Engineer: The target is the Tir chaperone protein CesT from Vibrio mangrovi: MLHHQQIRSMIERQLSHPGLFDSSGKACYQNPDGHGCFLWIPEGEPVIYIYGCLLDIEPRVDGQLLAHALALNLEREMSGSGAIALNTQTHQLVFRMTYPVQRDTNITPLITQFLNRLVQLRQELQQGRGGRGKPSSGRERQTVPVFLQSGSLAWLHQTD

The starting design is a 64-residue minibinder: MKEIEKEFRRAYRKALKTGRPEDRSFTTNSFAFKLGEGKSEEEQLKIYEMLKKIAEKIEKEARQ

Predicted complex (target, then binder):
Amino acid sequence: MLHHQQIRSMIERQLSHPGLFDSSGKACYQNPDGHGCFLWIPEGEPVIYIYGCLLDIEPRVDGQLLAHALALNLEREMSGSGAIALNTQTHQLVFRMTYPVQRDTNITPLITQFLNRLVQLRQELQQGRGGRGKPSSGRERQTVPVFLQSGSLAWLHQTD
Amino acid sequence: MKEIEKEFRRAYRKALKTGRPEDRSFTTNSFAFKLGEGKSEEEQLKIYEMLKKIAEKIEKEARQ
């Protein structure tokens, strides 16, 4: 079983990014094409979570979009490893994937797979939205955005 | 903090020029990540809201 520090060192080496992960095992990563995601390696589990923002939303006007996101959560690729969630404090829809990490794990194709899926989901949700303008206002704090406490995917902007 | 805020403005304006909403969102989220390291959840949310306000001002300026 790989320990937390071994996983961090392995991934930092593979991405040629020493110091990518902070002290809590979280990182912000951007590939050469400019597409970005967030990574989290928890203590005590040989896994990596990969997170990406799908859309900024306004809950009072984007109800159908939220319903669509919930429906997508029932699709096969979401069972056990993928999830779409709403961060109610920042009004962001977030996509998370969970990947087991072993000594032979290569993170680069996993990030590529994740980013491709993120783009696909974003396009699918935007089709249902009808090309609306970006929501201009945020909502009041509604839930604790604690990454570990809620199990939520919505932690990307709540770093530190 | 002020120097990072200036860096955010430059990065956000650059992301705005790409025309892709995800580039702007990632810019805001990545700077909130950096600035919020080691802070409480309430401080993290305050940082995010501050960056969102700056971003909204930049977008309003770009529409003029």

Where does it sit?

Analyst: Mostly against the target's strands. The binder's second helix lays Phe26 and Phe33 around target Cys28 and Phe38, while its third reaches target Asp56, Gln89, Thr90 and Gln92. Every structure and binding outcome here is computed, not measured. Each trial is compared with the incumbent, the best design so far.

Engineer: The first trial pairs F26I with E49N. Binder Phe26 rests against target Cys28, Gln30, Gly36 and Phe38, and Glu49 grazes target Gln89. Is predicted binding up, down or flat?

Analyst: Far down, with no reliable placement for the binder. Glycine leaves room for a flat ring, which branched isoleucine probably fills poorly, though E49N may contribute.

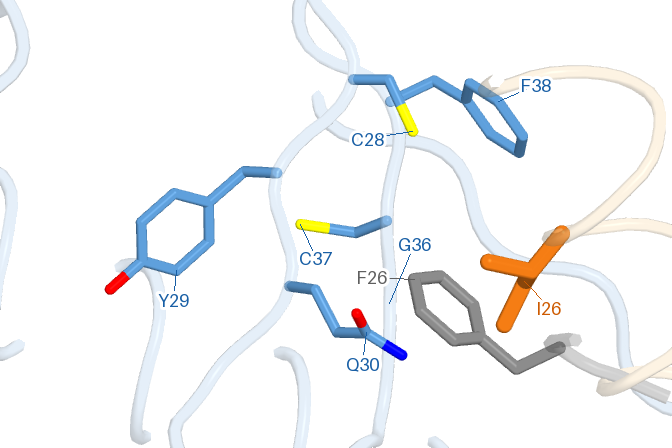
F26I near target Cys28, Gly36 and Phe38, with the old side chain gray, the new one orange and target residues blue. Dashes in these pictures mark polar contacts in a single prediction; the text follows the consensus of the predictions, so the two can differ.

Engineer: Next come F33A and E56D. Binder Phe33 covers target Lys26, Ala27, Cys28 and Phe38, while Glu56 has no lasting contact. Does the modelled complex tighten or loosen?

Analyst: It loosens, and the pose becomes uncertain. Alanine likely leaves that patch uncovered, but aspartate may also weaken the binder's helix.

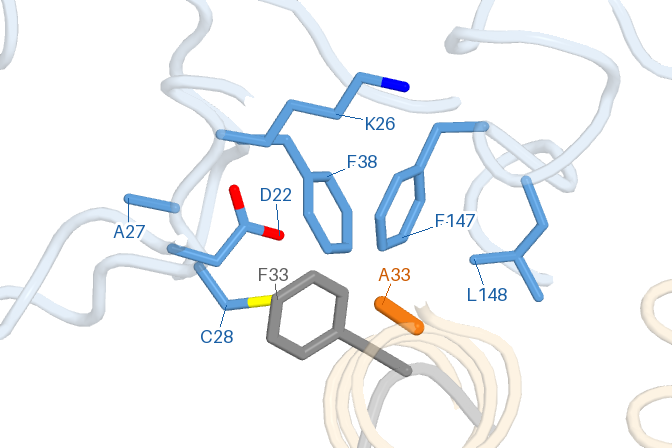
F33A near target Lys26, Ala27, Cys28 and Phe38.

Engineer: Binder Leu45 leans on target Gln89. Does L45I improve predicted binding?

Analyst: No, it makes it worse, and no dependable pose emerges. Isoleucine is the same size but branches nearer the backbone, so shape or helix preference seems to matter.

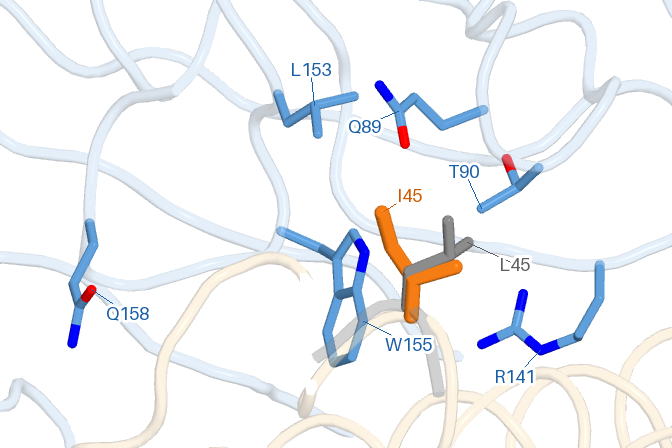
L45I near target Gln89 and Thr90.

Engineer: Neither Gln44 nor Lys53, on the binder's third helix, holds a steady target contact. What do Q44E and K53R do to the complex's predicted strength?

Analyst: They strengthen it, and both enter the incumbent. The pose shifts, yet neither new residue engages the target steadily, so contacts don't explain the gain.

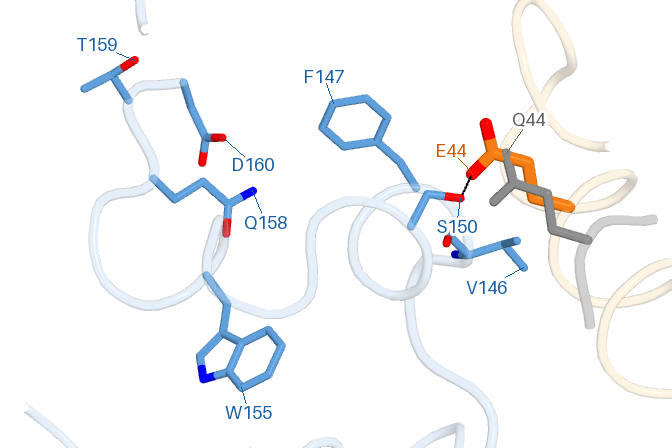
Q44E with target Val146, Phe147 and Ser150.

Engineer: F26T and F33Y replace both binder rings around target Cys28 and Phe38. Up, down or flat in the prediction?

Analyst: Sharply down, without a trustworthy pose. Threonine is much smaller, and tyrosine adds a hydroxyl that may be awkward to bury. Either could be responsible.

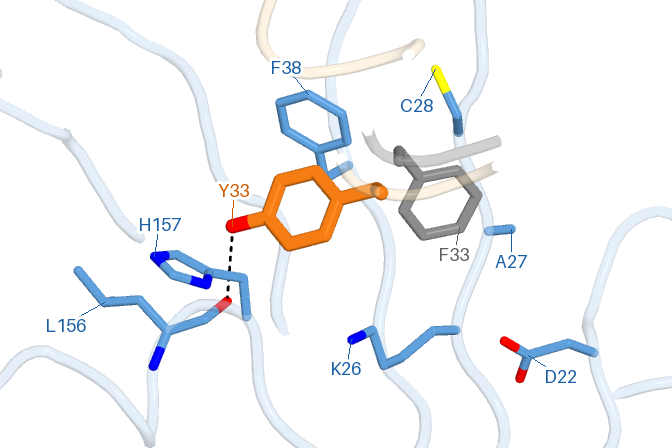
F33Y near target Lys26, Cys28 and Phe38.

Engineer: F26E and F33Q change those same rings over target Phe38. In the model, is the complex tighter or looser?

Analyst: Much looser, and the binder finds no clear position. Charged and polar groups probably lose water there without finding compensating partners.

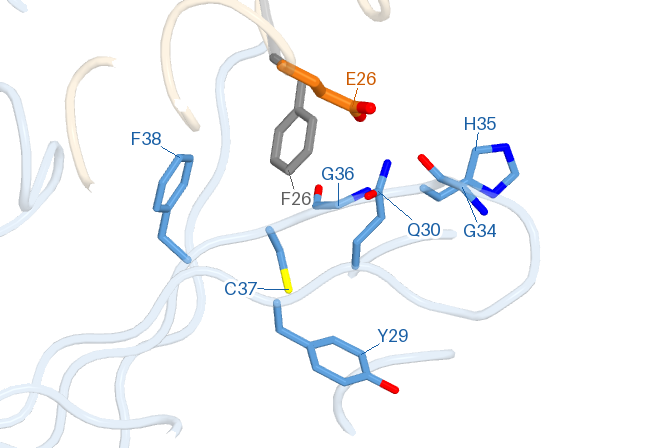
F26E near target Gln30, Gly36 and Phe38, with the variant laid onto the earlier design's pose.

Engineer: Binder Glu44 has no regular partner on the target. Is E44W predicted to improve binding?

Analyst: No, it worsens it. Tryptophan meets target Thr90, Phe147 and Gln149, and the pose moves. Those contacts apparently don't repay the repositioning or the lost charge.

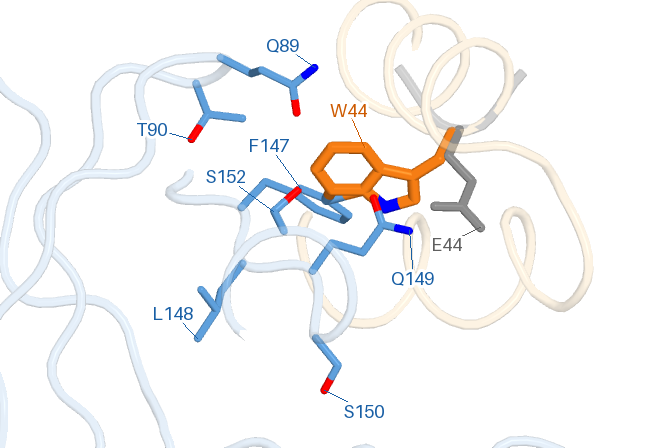
E44W near target Thr90, Phe147 and Gln149.

Engineer: Now F26S with E56K. Binder Phe26 spans target Cys28, Gln30, Gly36 and Phe38, and Glu56 is free of steady contacts. What happens to computed strength?

Analyst: It falls greatly, leaving the pose in doubt. Serine offers little of the ring's surface, a likely cause, although the charge reversal isn't tested separately.

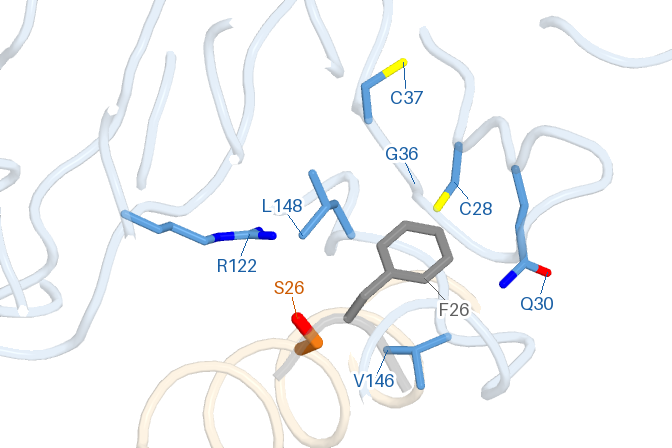
F26S near target Cys28, Gln30 and Gly36.

Engineer: Binder Ser40, in a loop, and Glu41, starting the third helix, make no sustained target contact. After S40W and E41W, is modelled binding up, down or flat?

Analyst: Far down. Trp40 reaches target Lys26 and Trp41 brushes target Asn87 and Gln89, but the pose shifts and binder Glu37 loses its packing against target Asp22. The bulk may push the binder out of place.

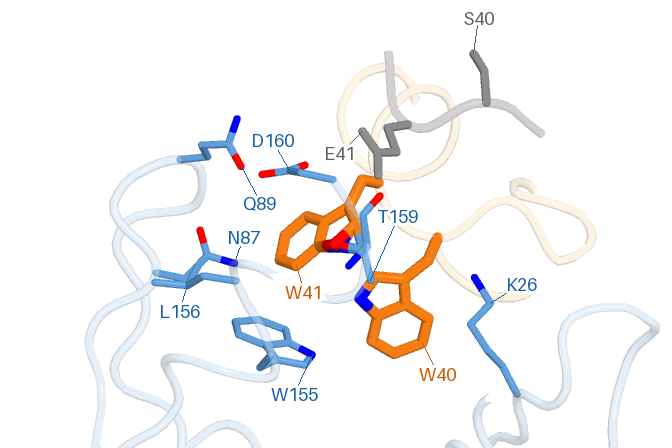
E41W and S40W near target Lys26, Asn87 and Gln89, with the old binder laid onto the new pose.

Engineer: F26V changes the binder ring over target Gly36 and Phe38, and L45Y the leucine against target Gln89. Does the predicted complex tighten or loosen?

Analyst: It loosens greatly, with no convincing pose. Valine is nonpolar but perhaps too short, and tyrosine may crowd Gln89.

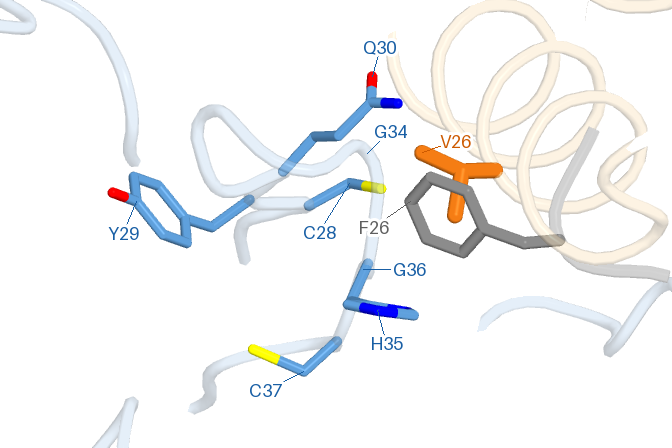
F26V near target Cys28, Gln30 and Gly36.

Engineer: E44M and E56L replace binder glutamates that lack steady target contacts. Does predicted binding improve?

Analyst: No, it becomes far worse, and the placement is unreliable. No lost contact explains this, though exposed nonpolar groups may be unfavorable.

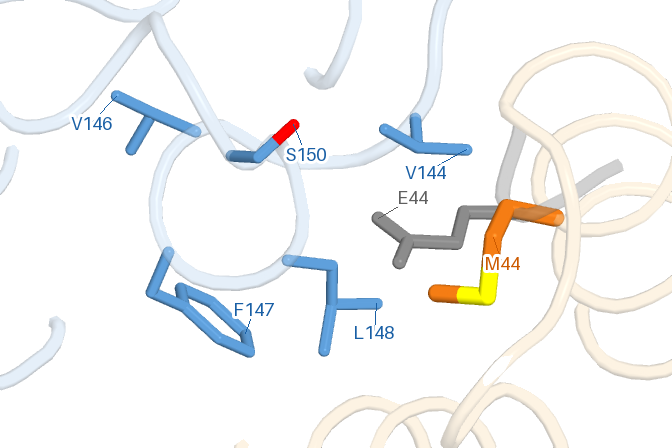
E44M with target Val144, Val146 and Phe147.

Engineer: Binder Glu59 also has no stable target partner, like Glu44. What do E44D and E59D do to modelled strength?

Analyst: They weaken it severely, leaving no settled pose. Charge is preserved, so aspartate's shorter reach or poorer fit in helices may be responsible.

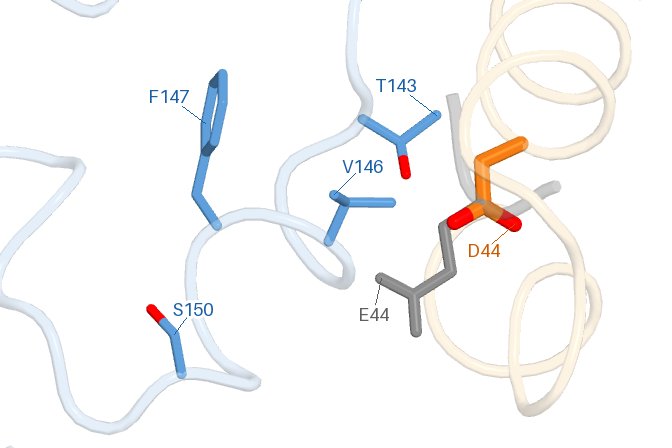
E44D with target Thr143, Val146 and Phe147.

Engineer: Consider E44Y and K52E. Binder Glu44 remains unengaged, while Lys52, initially salt-bridged to target Asp56, only skims it in the incumbent. Predicted binding: up, down or flat?

Analyst: Steeply down, with the pose unresolved. Glutamate could repel target Asp56, but the tyrosine may cost something too.

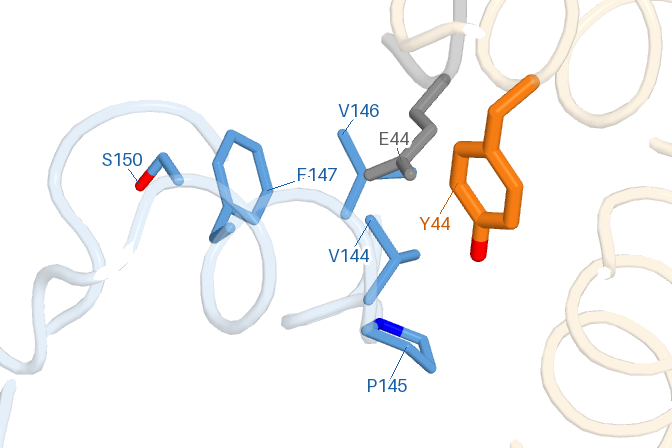
E44Y with target Pro145, Val146 and Phe147.

Engineer: F33M alone replaces the binder ring against target Lys26, Ala27, Cys28 and Phe38. Does the computed complex tighten or loosen?

Analyst: It tightens, and F33M joins the incumbent. Methionine keeps those partners as the pose shifts. Binder Ser30 now nestles against target Cys28 and Phe38, and binder Glu22 forms a salt bridge with target Arg122. A flexible nonpolar chain probably covers the patch while letting the helix settle better.

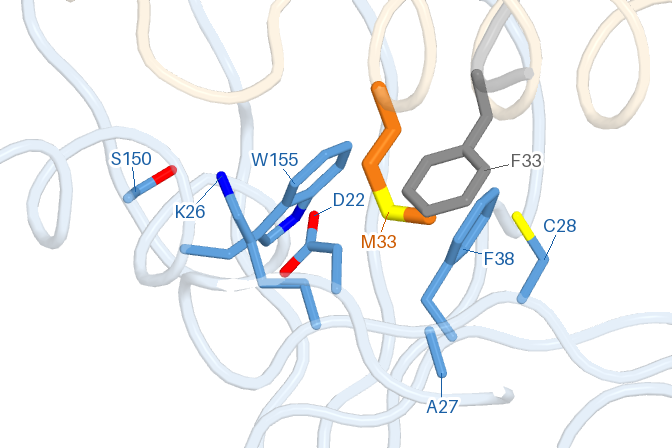
F33M near target Lys26, Ala27, Cys28 and Phe38.

Engineer: Binder Glu44 now just reaches target Lys26, while Glu59 still has no steady contact. Do E44D and E59L improve binding in the model?

Analyst: No, they make it much worse. The pose moves, and neither new residue holds onto the target. Shorter aspartate may forfeit attraction to the lysine, but so faint a contact hardly explains the whole drop.

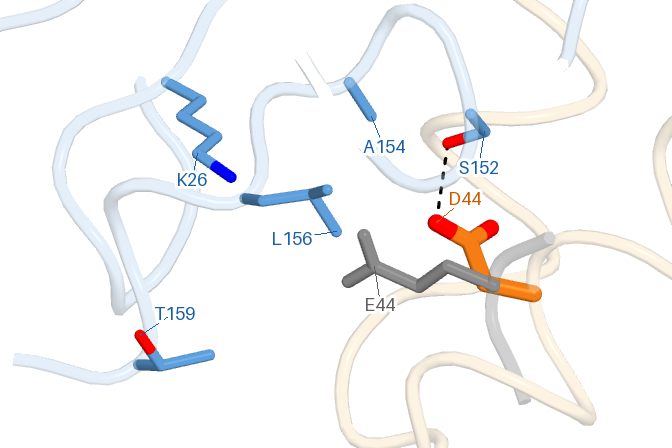
E44D with target Lys26, Ser152 and Ala154.

Engineer: Binder Ser25 touches target Cys53 and hydrogen-bonds to target Asp56, while Glu49 currently lacks a steady partner. What do S25T and E49Y do to predicted strength?

Analyst: They strengthen it, and both enter the incumbent. The pose adjusts, with Thr25 retaining serine's contacts. Tyr49 lies against target Gln89 and hydrogen-bonds to its backbone. That added grip is a plausible reason, though threonine's extra methyl could also help.

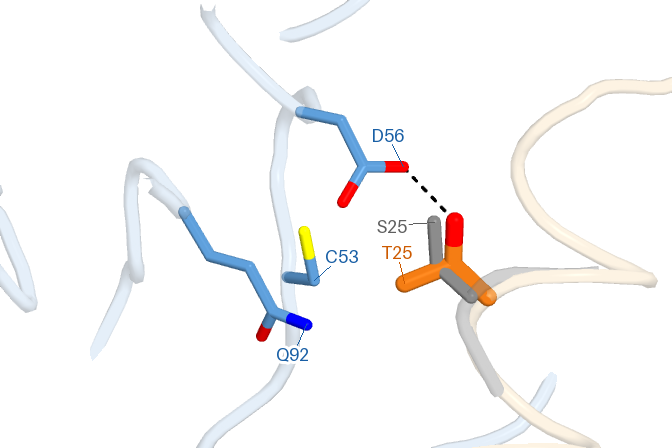
S25T near target Cys53, Asp56 and Gln92.

Engineer: Which design comes out best overall?

Analyst: The one carrying S25T, F33M, Q44E, E49Y and K53R. It has a confidently modelled interface and is predicted to bind far better than the start: MKEIEKEFRRAYRKALKTGRPEDRTFTTNSFAMKLGEGKSEEEELKIYYMLKRIAEKIEKEARQ

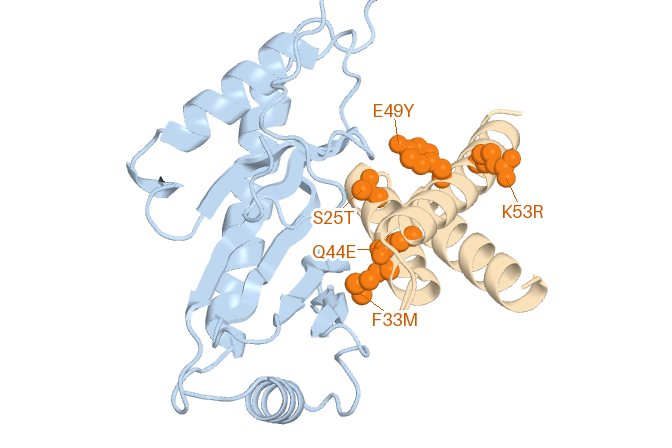
The final complex, with the target pale blue, the binder pale orange and side chains that differ from the start as orange spheres.

Engineer: So what does this target want from a binder?

Analyst: The predictions favor nonpolar cover around target Cys28 and Phe38, supplied by binder Phe26 and flexible Met33, with small Ser30 between them. Every variant lacking Phe26 fares far worse, though each carries another mutation.

Polar contacts surround that center. Binder Thr25 offers a hydroxyl to target Asp56, Asn29 and Tyr48 hydrogen-bond to target Gln92, and Glu22 pairs with target Arg122. From the binder's loops, Arg20 hydrogen-bonds to target Asp33 and His35, and Glu37 to target Ser23. Target Gln89 is met by binder Leu45, preferred over isoleucine, and by Tyr49.

On the binder, the predictions argue against small or polar replacements at 26 and 33, paired tryptophans at 40 and 41, and probably an acid at 52. They also favor keeping Glu44, since every trial replacing it loses ground despite its scant contact with the target.